# Substitutions in a minibinder for an archaeal metal-binding protein

The target is a metal-binding protein from Archaea, or possibly one domain of it.

Target sequence: MQKEDLIYLHTVLAKVKRHLESEGATADFSRYEAMHISPAHIHRNKTDHERAIFLLGEAIVQAVGRQEGSKRIVETGLKEKGLADLKA

Starting binder sequence: SEEEEEEEERRDRRVAKILRRLMRAALEYLEYVSENGNGEEAERKVRRVKRLRRRLEREAGGVSESARRLAAYVLRFGDAVEEISKRNS

Predicted starting complex, target first:
């Protein structure tokens, strides 16, 4: 597979990631983000772009799976409990 | 109405299942080709990508705007995989 093909696939998946993030979807892209790579990094080697594709793809599959089973309003659990909240 | 919202949610969930399968089928093809190159098995895997993309196109009607946009991006990914397969086979 040509490097340009991998960069194009990486570009499309990065757009999927951005769309999911803009919708507030629950998604874990931390492994992809740890690579510090984007489709614009055309000088990164072919293997890095391929790995980025698989990390993005796996995260997207997981995120879509959560939407499939959990299409309700995002539950806002207030996780910040200040001492003032408890005393009020 | 609540009935219309519930029907939209059902369509969204059905489309999400197809999106997930299409993403997995496309990734499976790419992983296979990366490890084994092109051939009859690679062609079988890309035919599954093609079938799932066509199914998604047929069933994406009547979903939420969010689901429609996600489907459009995933369809674009599936199409790119198919085009690359044609050039590299």
């Amino acid at each position: 597979m040509q490097k340009e093909d991998l960069i194009y696939l990486h570009t499309v998946l990065a757009k999927v990631k951005r769309h999911l993030e803009s919708e507030g979807a629950t998604a874990d892209f931390s492994r992809y983000e740890a690579m510090h790579i984007s489709p614009a990094h055309i000088h990164r080697n072919k293997t890095d772009h391929e790995r980025a594709i698989f990390l993005l793809g796996e995260a997207i599959v997981q995120a879509v799976g959560r939407q499939e089973g959990s299409k309700r309003i995002v539950e806002t659990g207030l996780k910040e409990k200040g001492l003032a909240d408890l005393k009020a | 109405s609540e009935e219309e919202e519930e029907e939209e949610e059902r369509r969204d969930r059905r489309v999400a299942k197809i999106l997930r399968r299409l993403m997995r089928a496309a990734l499976e093809y790419l992983e296979y080709v990366s490890e084994n190159g092109n051939g009859e098995e690679a062609e079988r895997k890309v035919r599954r990508v093609k079938r799932l993309r066509r199914r998604l196109e047929r069933e994406a009607g009547g979903v939420s705007e969010s689901a429609r946009r996600l489907a459009a991006y995933v369809l674009r990914f599936g199409d790119a995989v198919e085009e690359i397969s044609k050039r590299n086979s």

Every structure and outcome here is a computed prediction, and none rests on a binding measurement.

## Arg13Ile + Tyr73Phe

Problem: Binder Arg13, in helix 1, grazes target Glu68, while binder Tyr73, in helix 3, rests on target Lys15, Val16 and His19. What happens when both become nonpolar?

Solution: The pair is predicted to be very damaging, so the starting design remains the current lead. The mutant has no reliable modelled pose. Losing either the charge or the hydroxyl could be responsible.

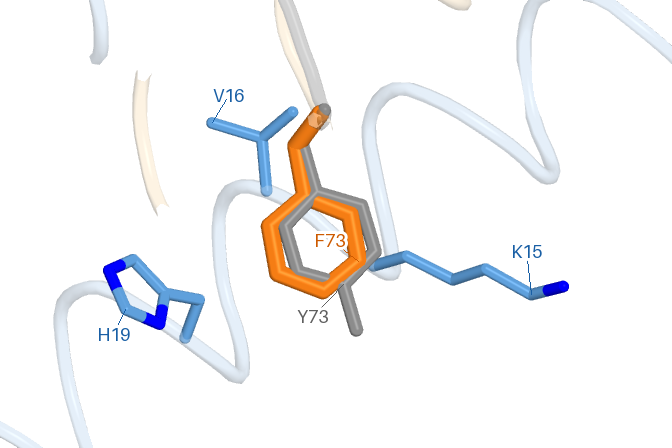
Tyr73Phe is overlaid on the earlier pose near target Lys15, Val16 and His19, with the old side chain gray, the new one orange and target residues blue. The close-ups each come from a single predicted structure, whose polar contacts are dashed; a bond that most other predictions lack is treated as absent in the text.

## Leu27Phe

Problem: Binder Leu27, in helix 1, lies against target Phe54 and Gly57. How does an aromatic ring fare there?

Solution: The mutant is predicted to bind far more weakly and is dropped. Phe27 adds contacts with target Leu13 and Ile53, but binder Arg20 loses target Val61 and binder Leu30 loses target Phe54. The bulky ring probably disturbs the seating of the helix.

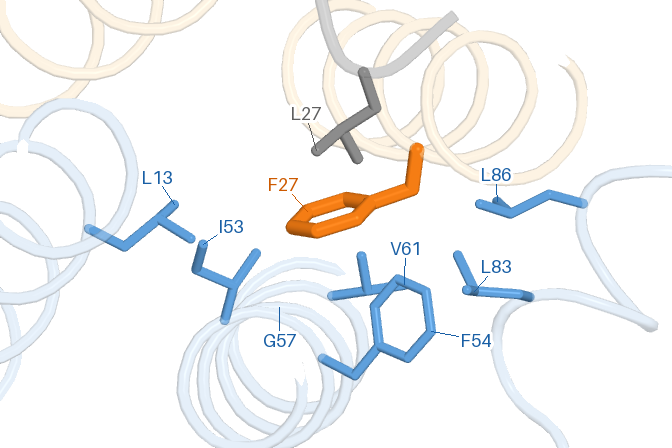
Leu27Phe is shown with target Leu13, Ile53, Phe54 and Gly57.

## Arg24Lys + Leu70Met

Problem: Binder Arg24, in helix 1, only brushes target Val61, and binder Leu70, in helix 3, meets target His19 and Leu20. What do these conservative substitutions do?

Solution: They are predicted to diminish binding and are not kept. Lys24 settles against Val61, and Met70 adds target Val16, so the contacts do not explain the decline.

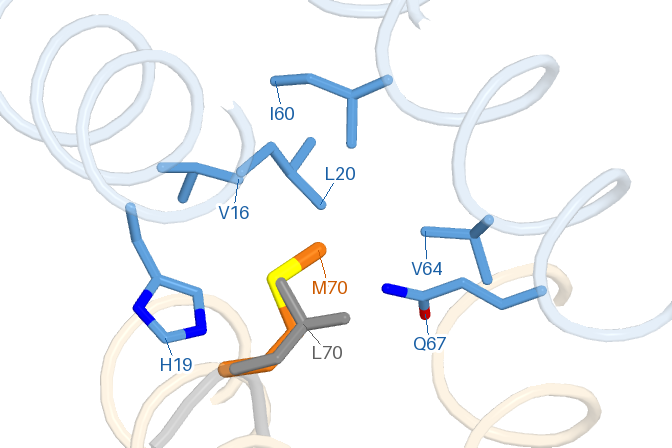
Leu70Met is shown beside target Val16, His19 and Leu20.

## Glu31Arg + Asn38Pro

Problem: Binder Glu31, in helix 1, leans on target Phe54, while binder loop residue Asn38 has no lasting target contact. What follows from a charge reversal and a proline?

Solution: The combination is predicted to be advantageous and becomes the current lead. Arg31 still lies on Phe54, Pro38 makes no steady contact, and binder Arg69 loosens from target His19. Arginine may suit the aromatic ring and the acidic residues nearby, or proline may stiffen the loop, but the two effects cannot be separated.

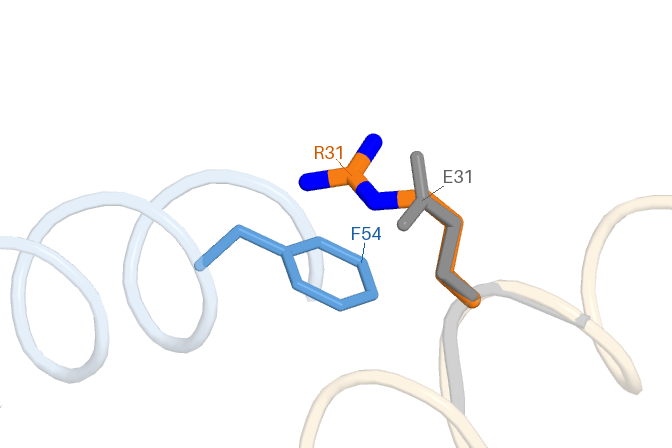
Glu31Arg is shown against target Phe54, with the old binder overlaid on the new pose.

## Asp12Lys + Leu19Glu + Ser66Val

Problem: In binder helix 1, Asp12 skims target Ile73 and Leu19 has no steady partner. In helix 3, binder Ser66 hydrogen-bonds to target Glu23 and makes a backbone hydrogen bond with target His19. How does replacing all three turn out?

Solution: This mutant is far inferior by the score and is set aside. No dependable pose emerges. Valine lacks serine's hydroxyl, which is one possible cause, but either charge change could also contribute.

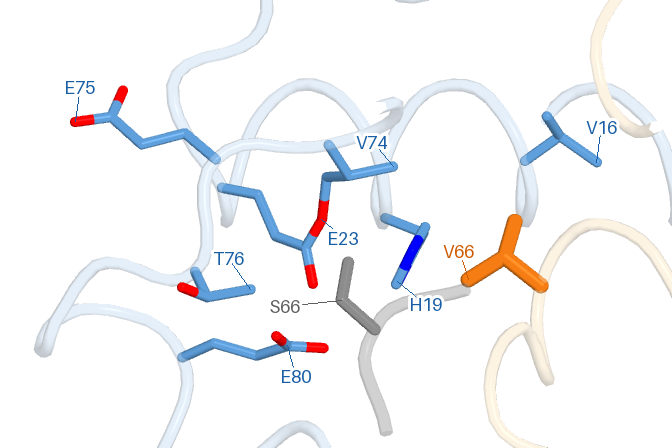
Ser66Val is overlaid on the earlier pose near target His19 and Glu23.

## Arg87Tyr

Problem: Binder Arg87, at the end of helix 3, forms a salt bridge with target Asp5. What is the effect of tyrosine here?

Solution: Predicted binding falls sharply, and Arg87 stays. Tyr87 finds no lasting partner, although binder Arg69 and Leu70 gain contacts with target His19. The salt bridge probably anchors this end of the helix, and a neutral ring cannot reproduce it.

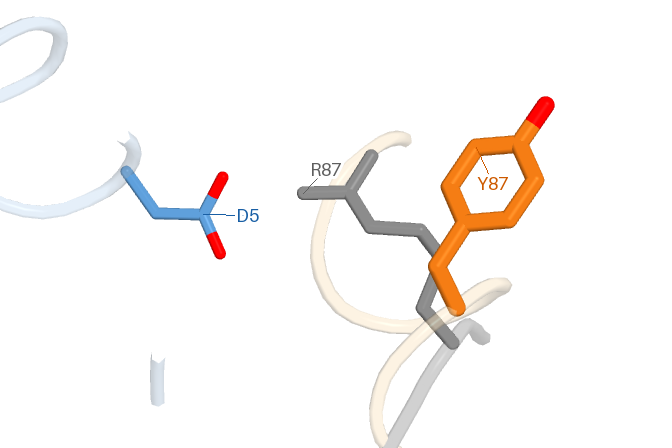
Arg87Tyr is shown with target Asp5.

## Ser66Leu

Problem: Binder Ser66 nestles against target Glu23, with hydrogen bonds to it and to target His19. How does leucine compare?

Solution: Leucine is predicted to be severely damaging and is rejected. It touches target Glu23 and Val74 but makes neither hydrogen bond. Hydrophobic contact seems a poor exchange for a small polar group beside a carboxylate.

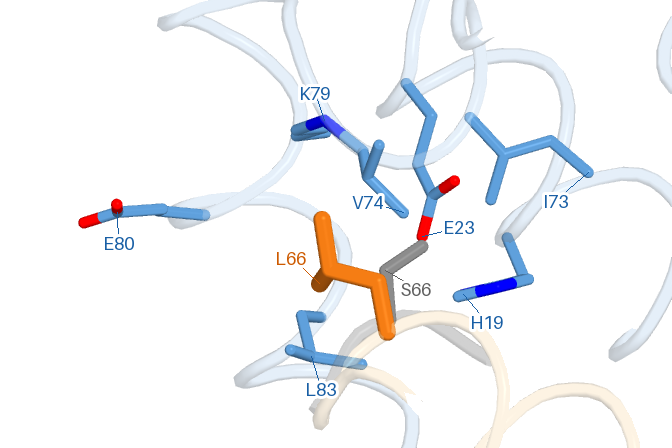
Ser66Leu is shown among target His19, Glu23 and Val74.

## Leu19Met

Problem: Binder Leu19, in helix 1, makes no consistent target contact. What does a longer, more flexible side chain do?

Solution: It is predicted to diminish binding greatly, so the current lead stands. Met19 reaches target Val64, and binder Ala16 gains contact with target Glu68. These additions leave the result unexplained.

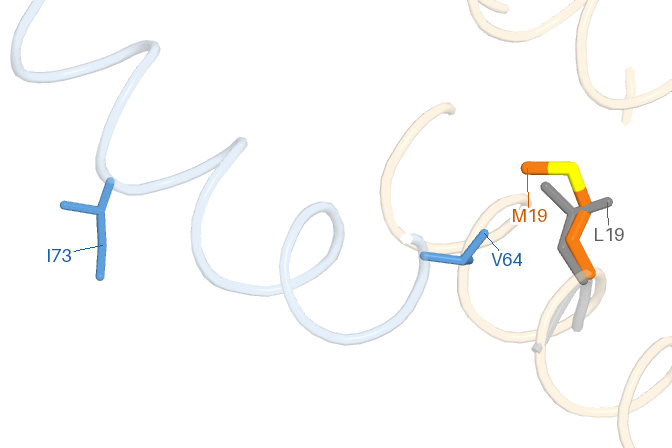
Leu19Met is shown near target Val64 and Ile73.

## Arg69Val + Leu70Ile + Phe77Arg

Problem: Along binder helix 3, Arg69 grazes target His19, Leu70 sits on target His19 and Leu20, and Phe77 covers target Leu9 and Leu13. What comes of changing them together?

Solution: The mutant is far inferior by the score and is discarded. It cannot be placed reliably on the target. Arg77 would put a charge against two leucines, and β-branched valine and isoleucine may weaken the helix, but no single cause is established.

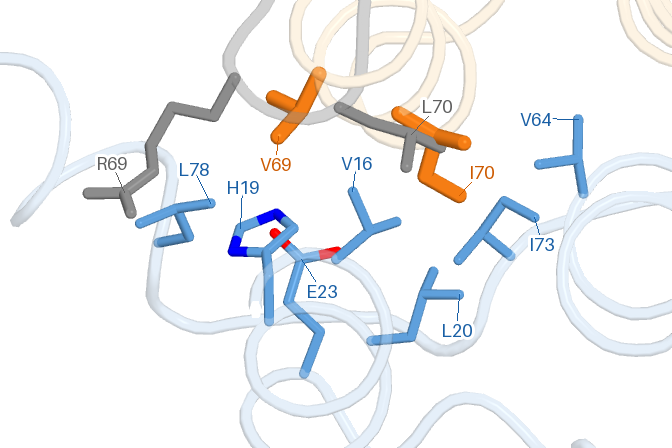
Leu70Ile and Arg69Val are shown near target Val16, His19 and Leu20.

## Leu27Val

Problem: Binder Leu27 spans target Phe54 and Gly57. What happens with a shorter hydrophobic residue?

Solution: Much weaker binding is predicted, and leucine is retained. Val27 touches only Gly57, and binder Leu30 also loses Phe54. With both a larger and a smaller residue faring badly, this site appears to need leucine's size and shape.

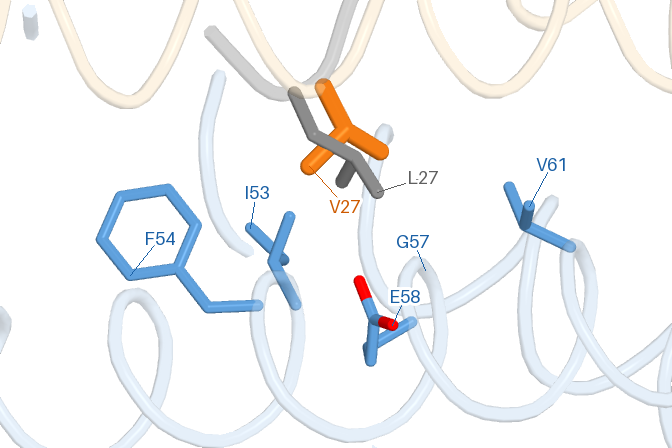
Leu27Val is shown with target Phe54, Gly57 and their neighbors.

## Leu19Ile

Problem: Binder Leu19 still has no steady partner on the target. How does its isomer, isoleucine, perform?

Solution: This mutant is predicted to bind more tightly and becomes the current lead. Ile19 rests on target Val64. Methionine reaches the same residue with the opposite outcome, so that contact alone is no explanation. Isoleucine's compact, less flexible shape may fit better.

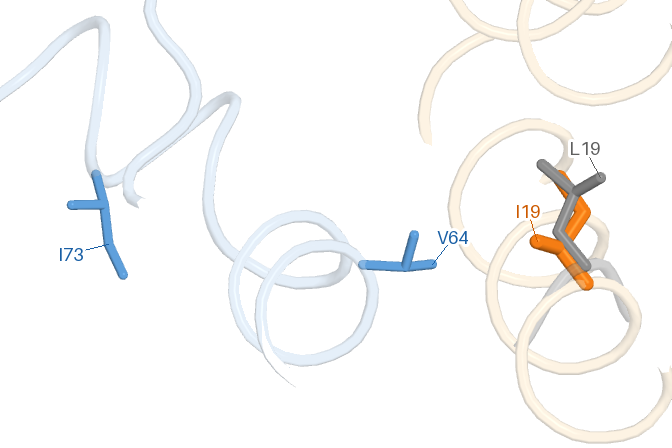
Leu19Ile is shown near target Val64 and Ile73.

## Ser66Thr + Val81Trp

Problem: In binder helix 3, Ser66 hydrogen-bonds to target His19 and Glu23, and Val81 lightly touches target Leu9. What results when both grow?

Solution: The pair is predicted to be highly damaging and goes no further. Thr66 has a hydroxyl yet loses both bonds, and Trp81 only grazes Leu9. Binder Lys17 also loses target Glu68, and binder Leu30 loses Leu9. Added bulk at either site may shift the binder.

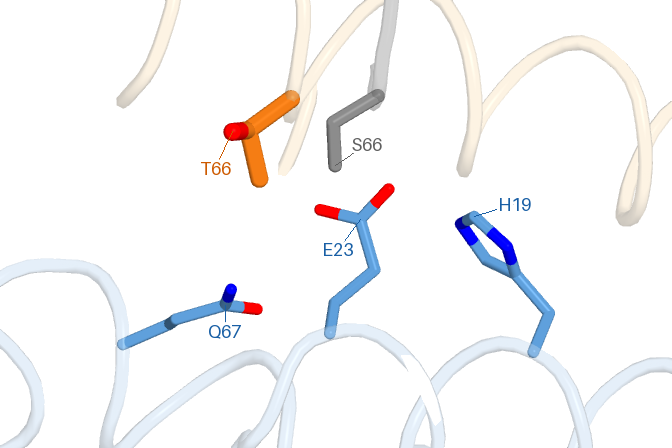
Ser66Thr is shown with target His19, Glu23 and Gln67.

## Ser66Met + Arg69Tyr

Problem: Binder Ser66 bonds to target His19 and Glu23, while nearby binder Arg69 only skims His19. How do methionine and tyrosine do in their places?

Solution: The mutant is predicted to bind much more weakly and is not adopted. Tyr69 lies against His19, and Met66 preserves the backbone bond but touches Glu23 without hydrogen-bonding. That loss fits the other Ser66 mutants, though tyrosine may share the blame.

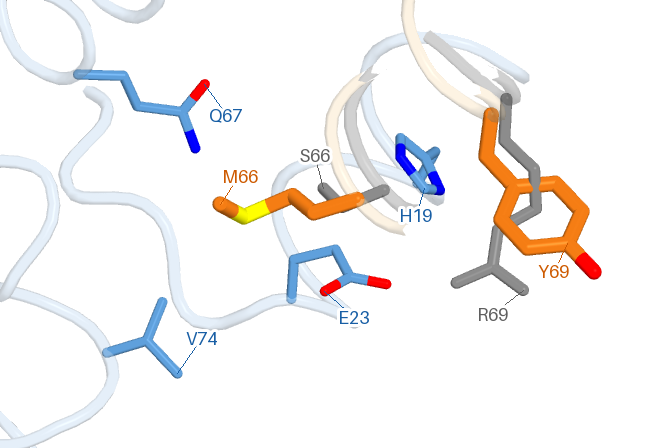
Ser66Met and Arg69Tyr are shown beside target His19 and Glu23.

## Met23Glu + Ser64Tyr

Problem: Binder Met23, in helix 1, fits against target Leu13 and Ile60, whereas binder loop residue Ser64 has no regular contact. What is the effect of an acid and an aromatic ring?

Solution: Together they are predicted to diminish binding severely, leaving the current lead unchanged. The modelled pose is uncertain. Burying glutamate among hydrophobic residues is a plausible cause, although Tyr64 is not tested alone.

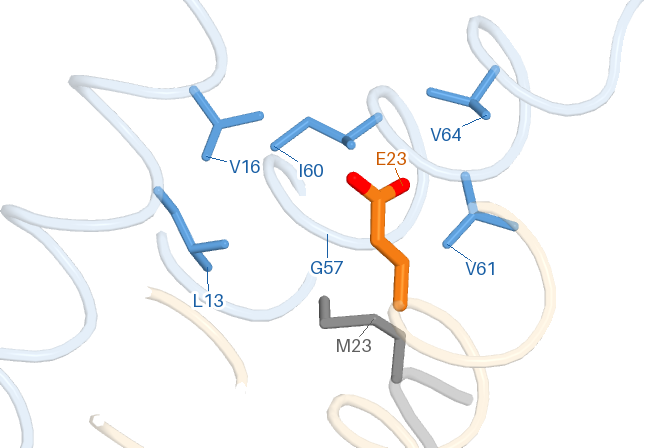
Met23Glu is shown among target Leu13, Val16, Ile60 and Val61.

## Lys17Asp

Problem: Binder Lys17, in helix 1, lies against target Glu68. What does reversing its charge do?

Solution: The substitution is predicted to be tolerated, with about the same result as the current lead, and is not carried forward. Asp17 makes no steady contact, and binder Arg20 loses its salt bridge to Glu68. These interactions may be exposed enough to water that they contribute little.

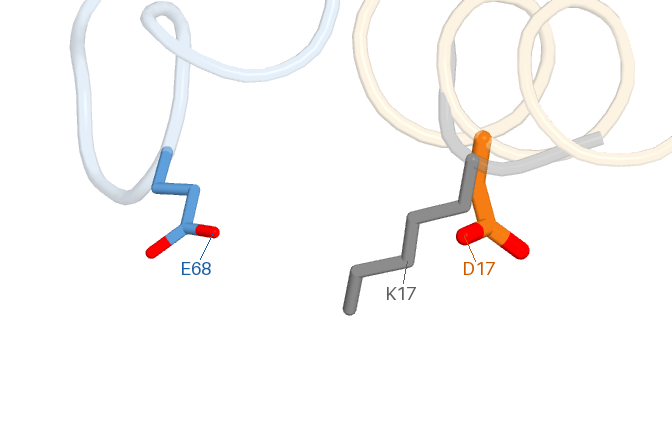
Lys17Asp is shown with target Glu68.

## Ser64Met + Arg87Leu

Problem: Binder Ser64 has no stable target contact, while binder Arg87 pairs with target Asp5. How do two hydrophobic replacements fare?

Solution: They are far inferior by the score, and neither is kept. Both new residues lack steady partners. Binder Ser66 also loses its bond to target Glu23, and binder Tyr73 loses target Val16. The missing salt bridge probably matters, as with Arg87Tyr, but Met64 may contribute.

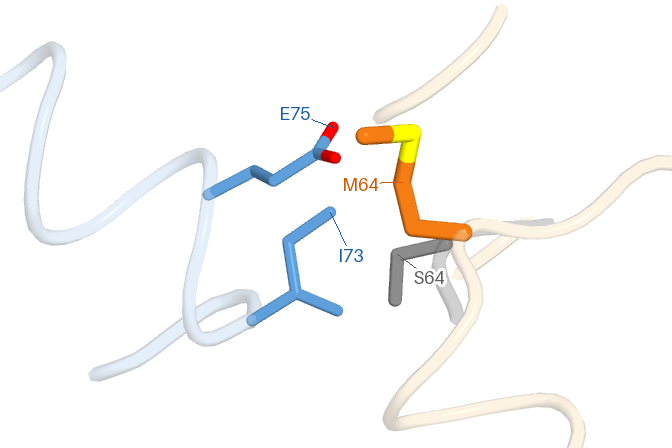
Ser64Met is shown near target Ile73 and Glu75, with the old binder overlaid on the new pose.

## Arg31Val + Ile84Val

Problem: Binder Arg31 lies on target Phe54, and binder Ile84, in helix 3, meets target Met1, Asp5 and Leu9. What happens with valine at both positions?

Solution: A large loss of binding is predicted, so both are dropped. Each valine keeps the existing partners, Val84 adds target Tyr8, and binder Glu83 gains a hydrogen bond to Tyr8. The contacts do not account for the outcome, though shorter side chains may pack less snugly.

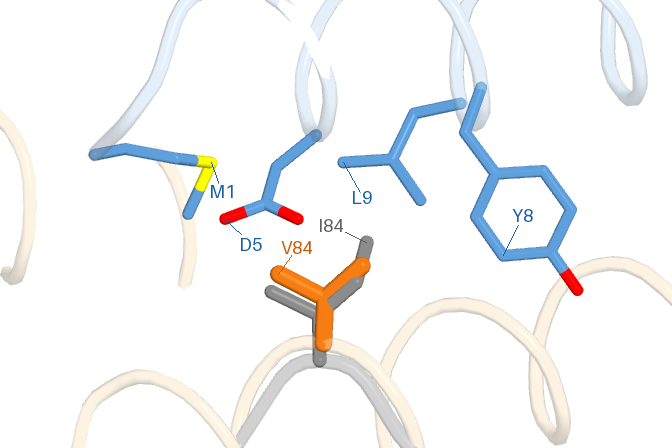
Ile84Val is shown with target Met1, Asp5, Tyr8 and Leu9, with the old binder overlaid on the new pose.

## Met23Phe + Arg87Ile

Problem: Binder Met23 contacts target Leu13 and Ile60, and binder Arg87 forms its salt bridge with target Asp5. How does this pair of substitutions compare with the current lead?

Solution: It is predicted to be very damaging and is rejected. Phe23 extends to target Val16 and Val61, while Ile87 has no steady contact. The lost salt bridge could be enough to explain this, so phenylalanine's own effect remains unknown.

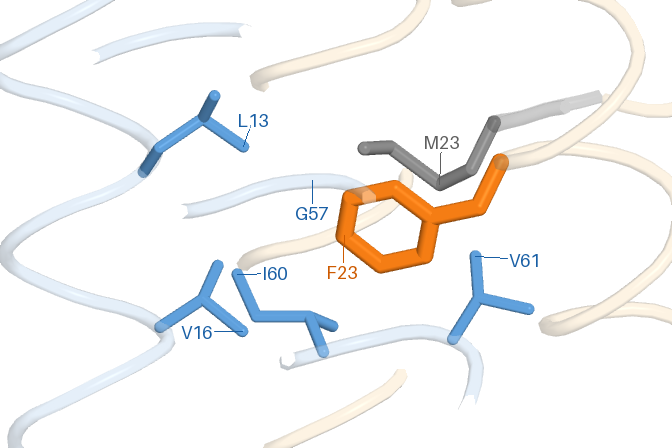
Met23Phe is shown among target Leu13, Val16, Ile60 and Val61.

## Lys17Arg + Arg24Glu + Arg69Glu

Problem: Binder Lys17 rests on target Glu68, binder Arg24 now rests on target Val61, and binder Arg69 brushes target His19. What comes of rearranging these charges?

Solution: The three are predicted to boost binding, and the mutant becomes the current lead. Arg17 and Glu24 keep the same partners, Glu69 sits more firmly on His19, and binder Arg20 gains packing against Glu68. Removing excess positive charge may help this arginine-rich binder, but no substitution can be credited individually.

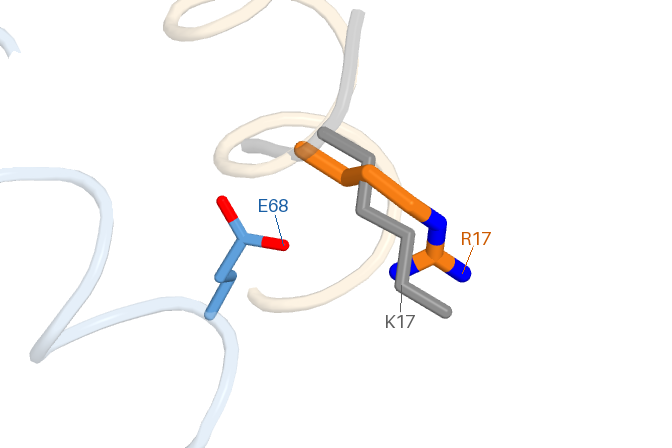
Lys17Arg is shown with target Glu68.

## The final design

The best design overall carries Lys17Arg + Leu19Ile + Arg24Glu + Glu31Arg + Asn38Pro + Arg69Glu. It is far superior to the starting design by the score, and its interface is predicted with confidence. In this model, binder Arg31 also forms a salt bridge with target Glu58.

Final binder sequence: SEEEEEEEERRDRRVARIIRRLMEAALEYLRYVSENGPGEEAERKVRRVKRLRRRLEREAGGVSESARELAAYVLRFGDAVEEISKRNS

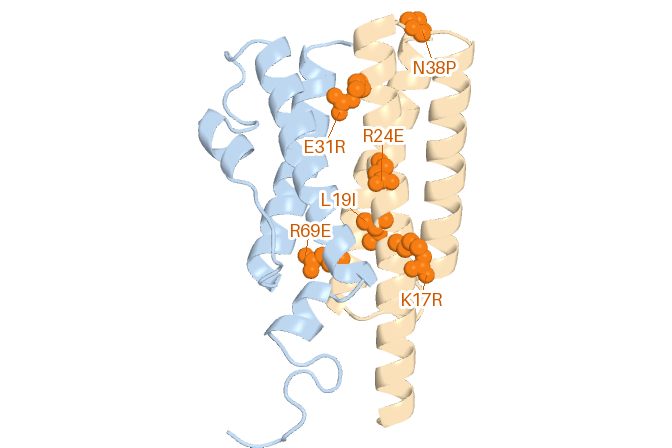
The final complex shows the target in pale blue, the binder in pale orange and the substituted side chains as orange spheres.

## What the target wants from a binder

The predictions favor two binder helices laying well-fitted hydrophobic side chains across the target's helices. In helix 1, Leu27 suits target Phe54 and Gly57 better than a larger or smaller residue, and isoleucine is the preferred residue tried at binder position 19, beside target Val64. Binder Met23, Leu30, Leu70, Tyr73, Phe77 and Ile84 complete the patch over target Leu9, Leu13, Val16, Leu20 and Ile60, though none is tested alone.

Two polar anchors on helix 3 are also favored: a small hydrogen-bonding serine at binder position 66, facing target His19 and Glu23, and arginine at binder position 87, facing target Asp5. Binder position 17 accepts either charge. Arg31, Pro38, Glu24 and Glu69 in the binder are supported only in combinations.

The predictions argue against replacing either anchor, resizing Leu27 and, less directly, putting charges into the hydrophobic patch. Extra contacts are an unreliable guide, since several mutants gain them and are still predicted to bind more weakly.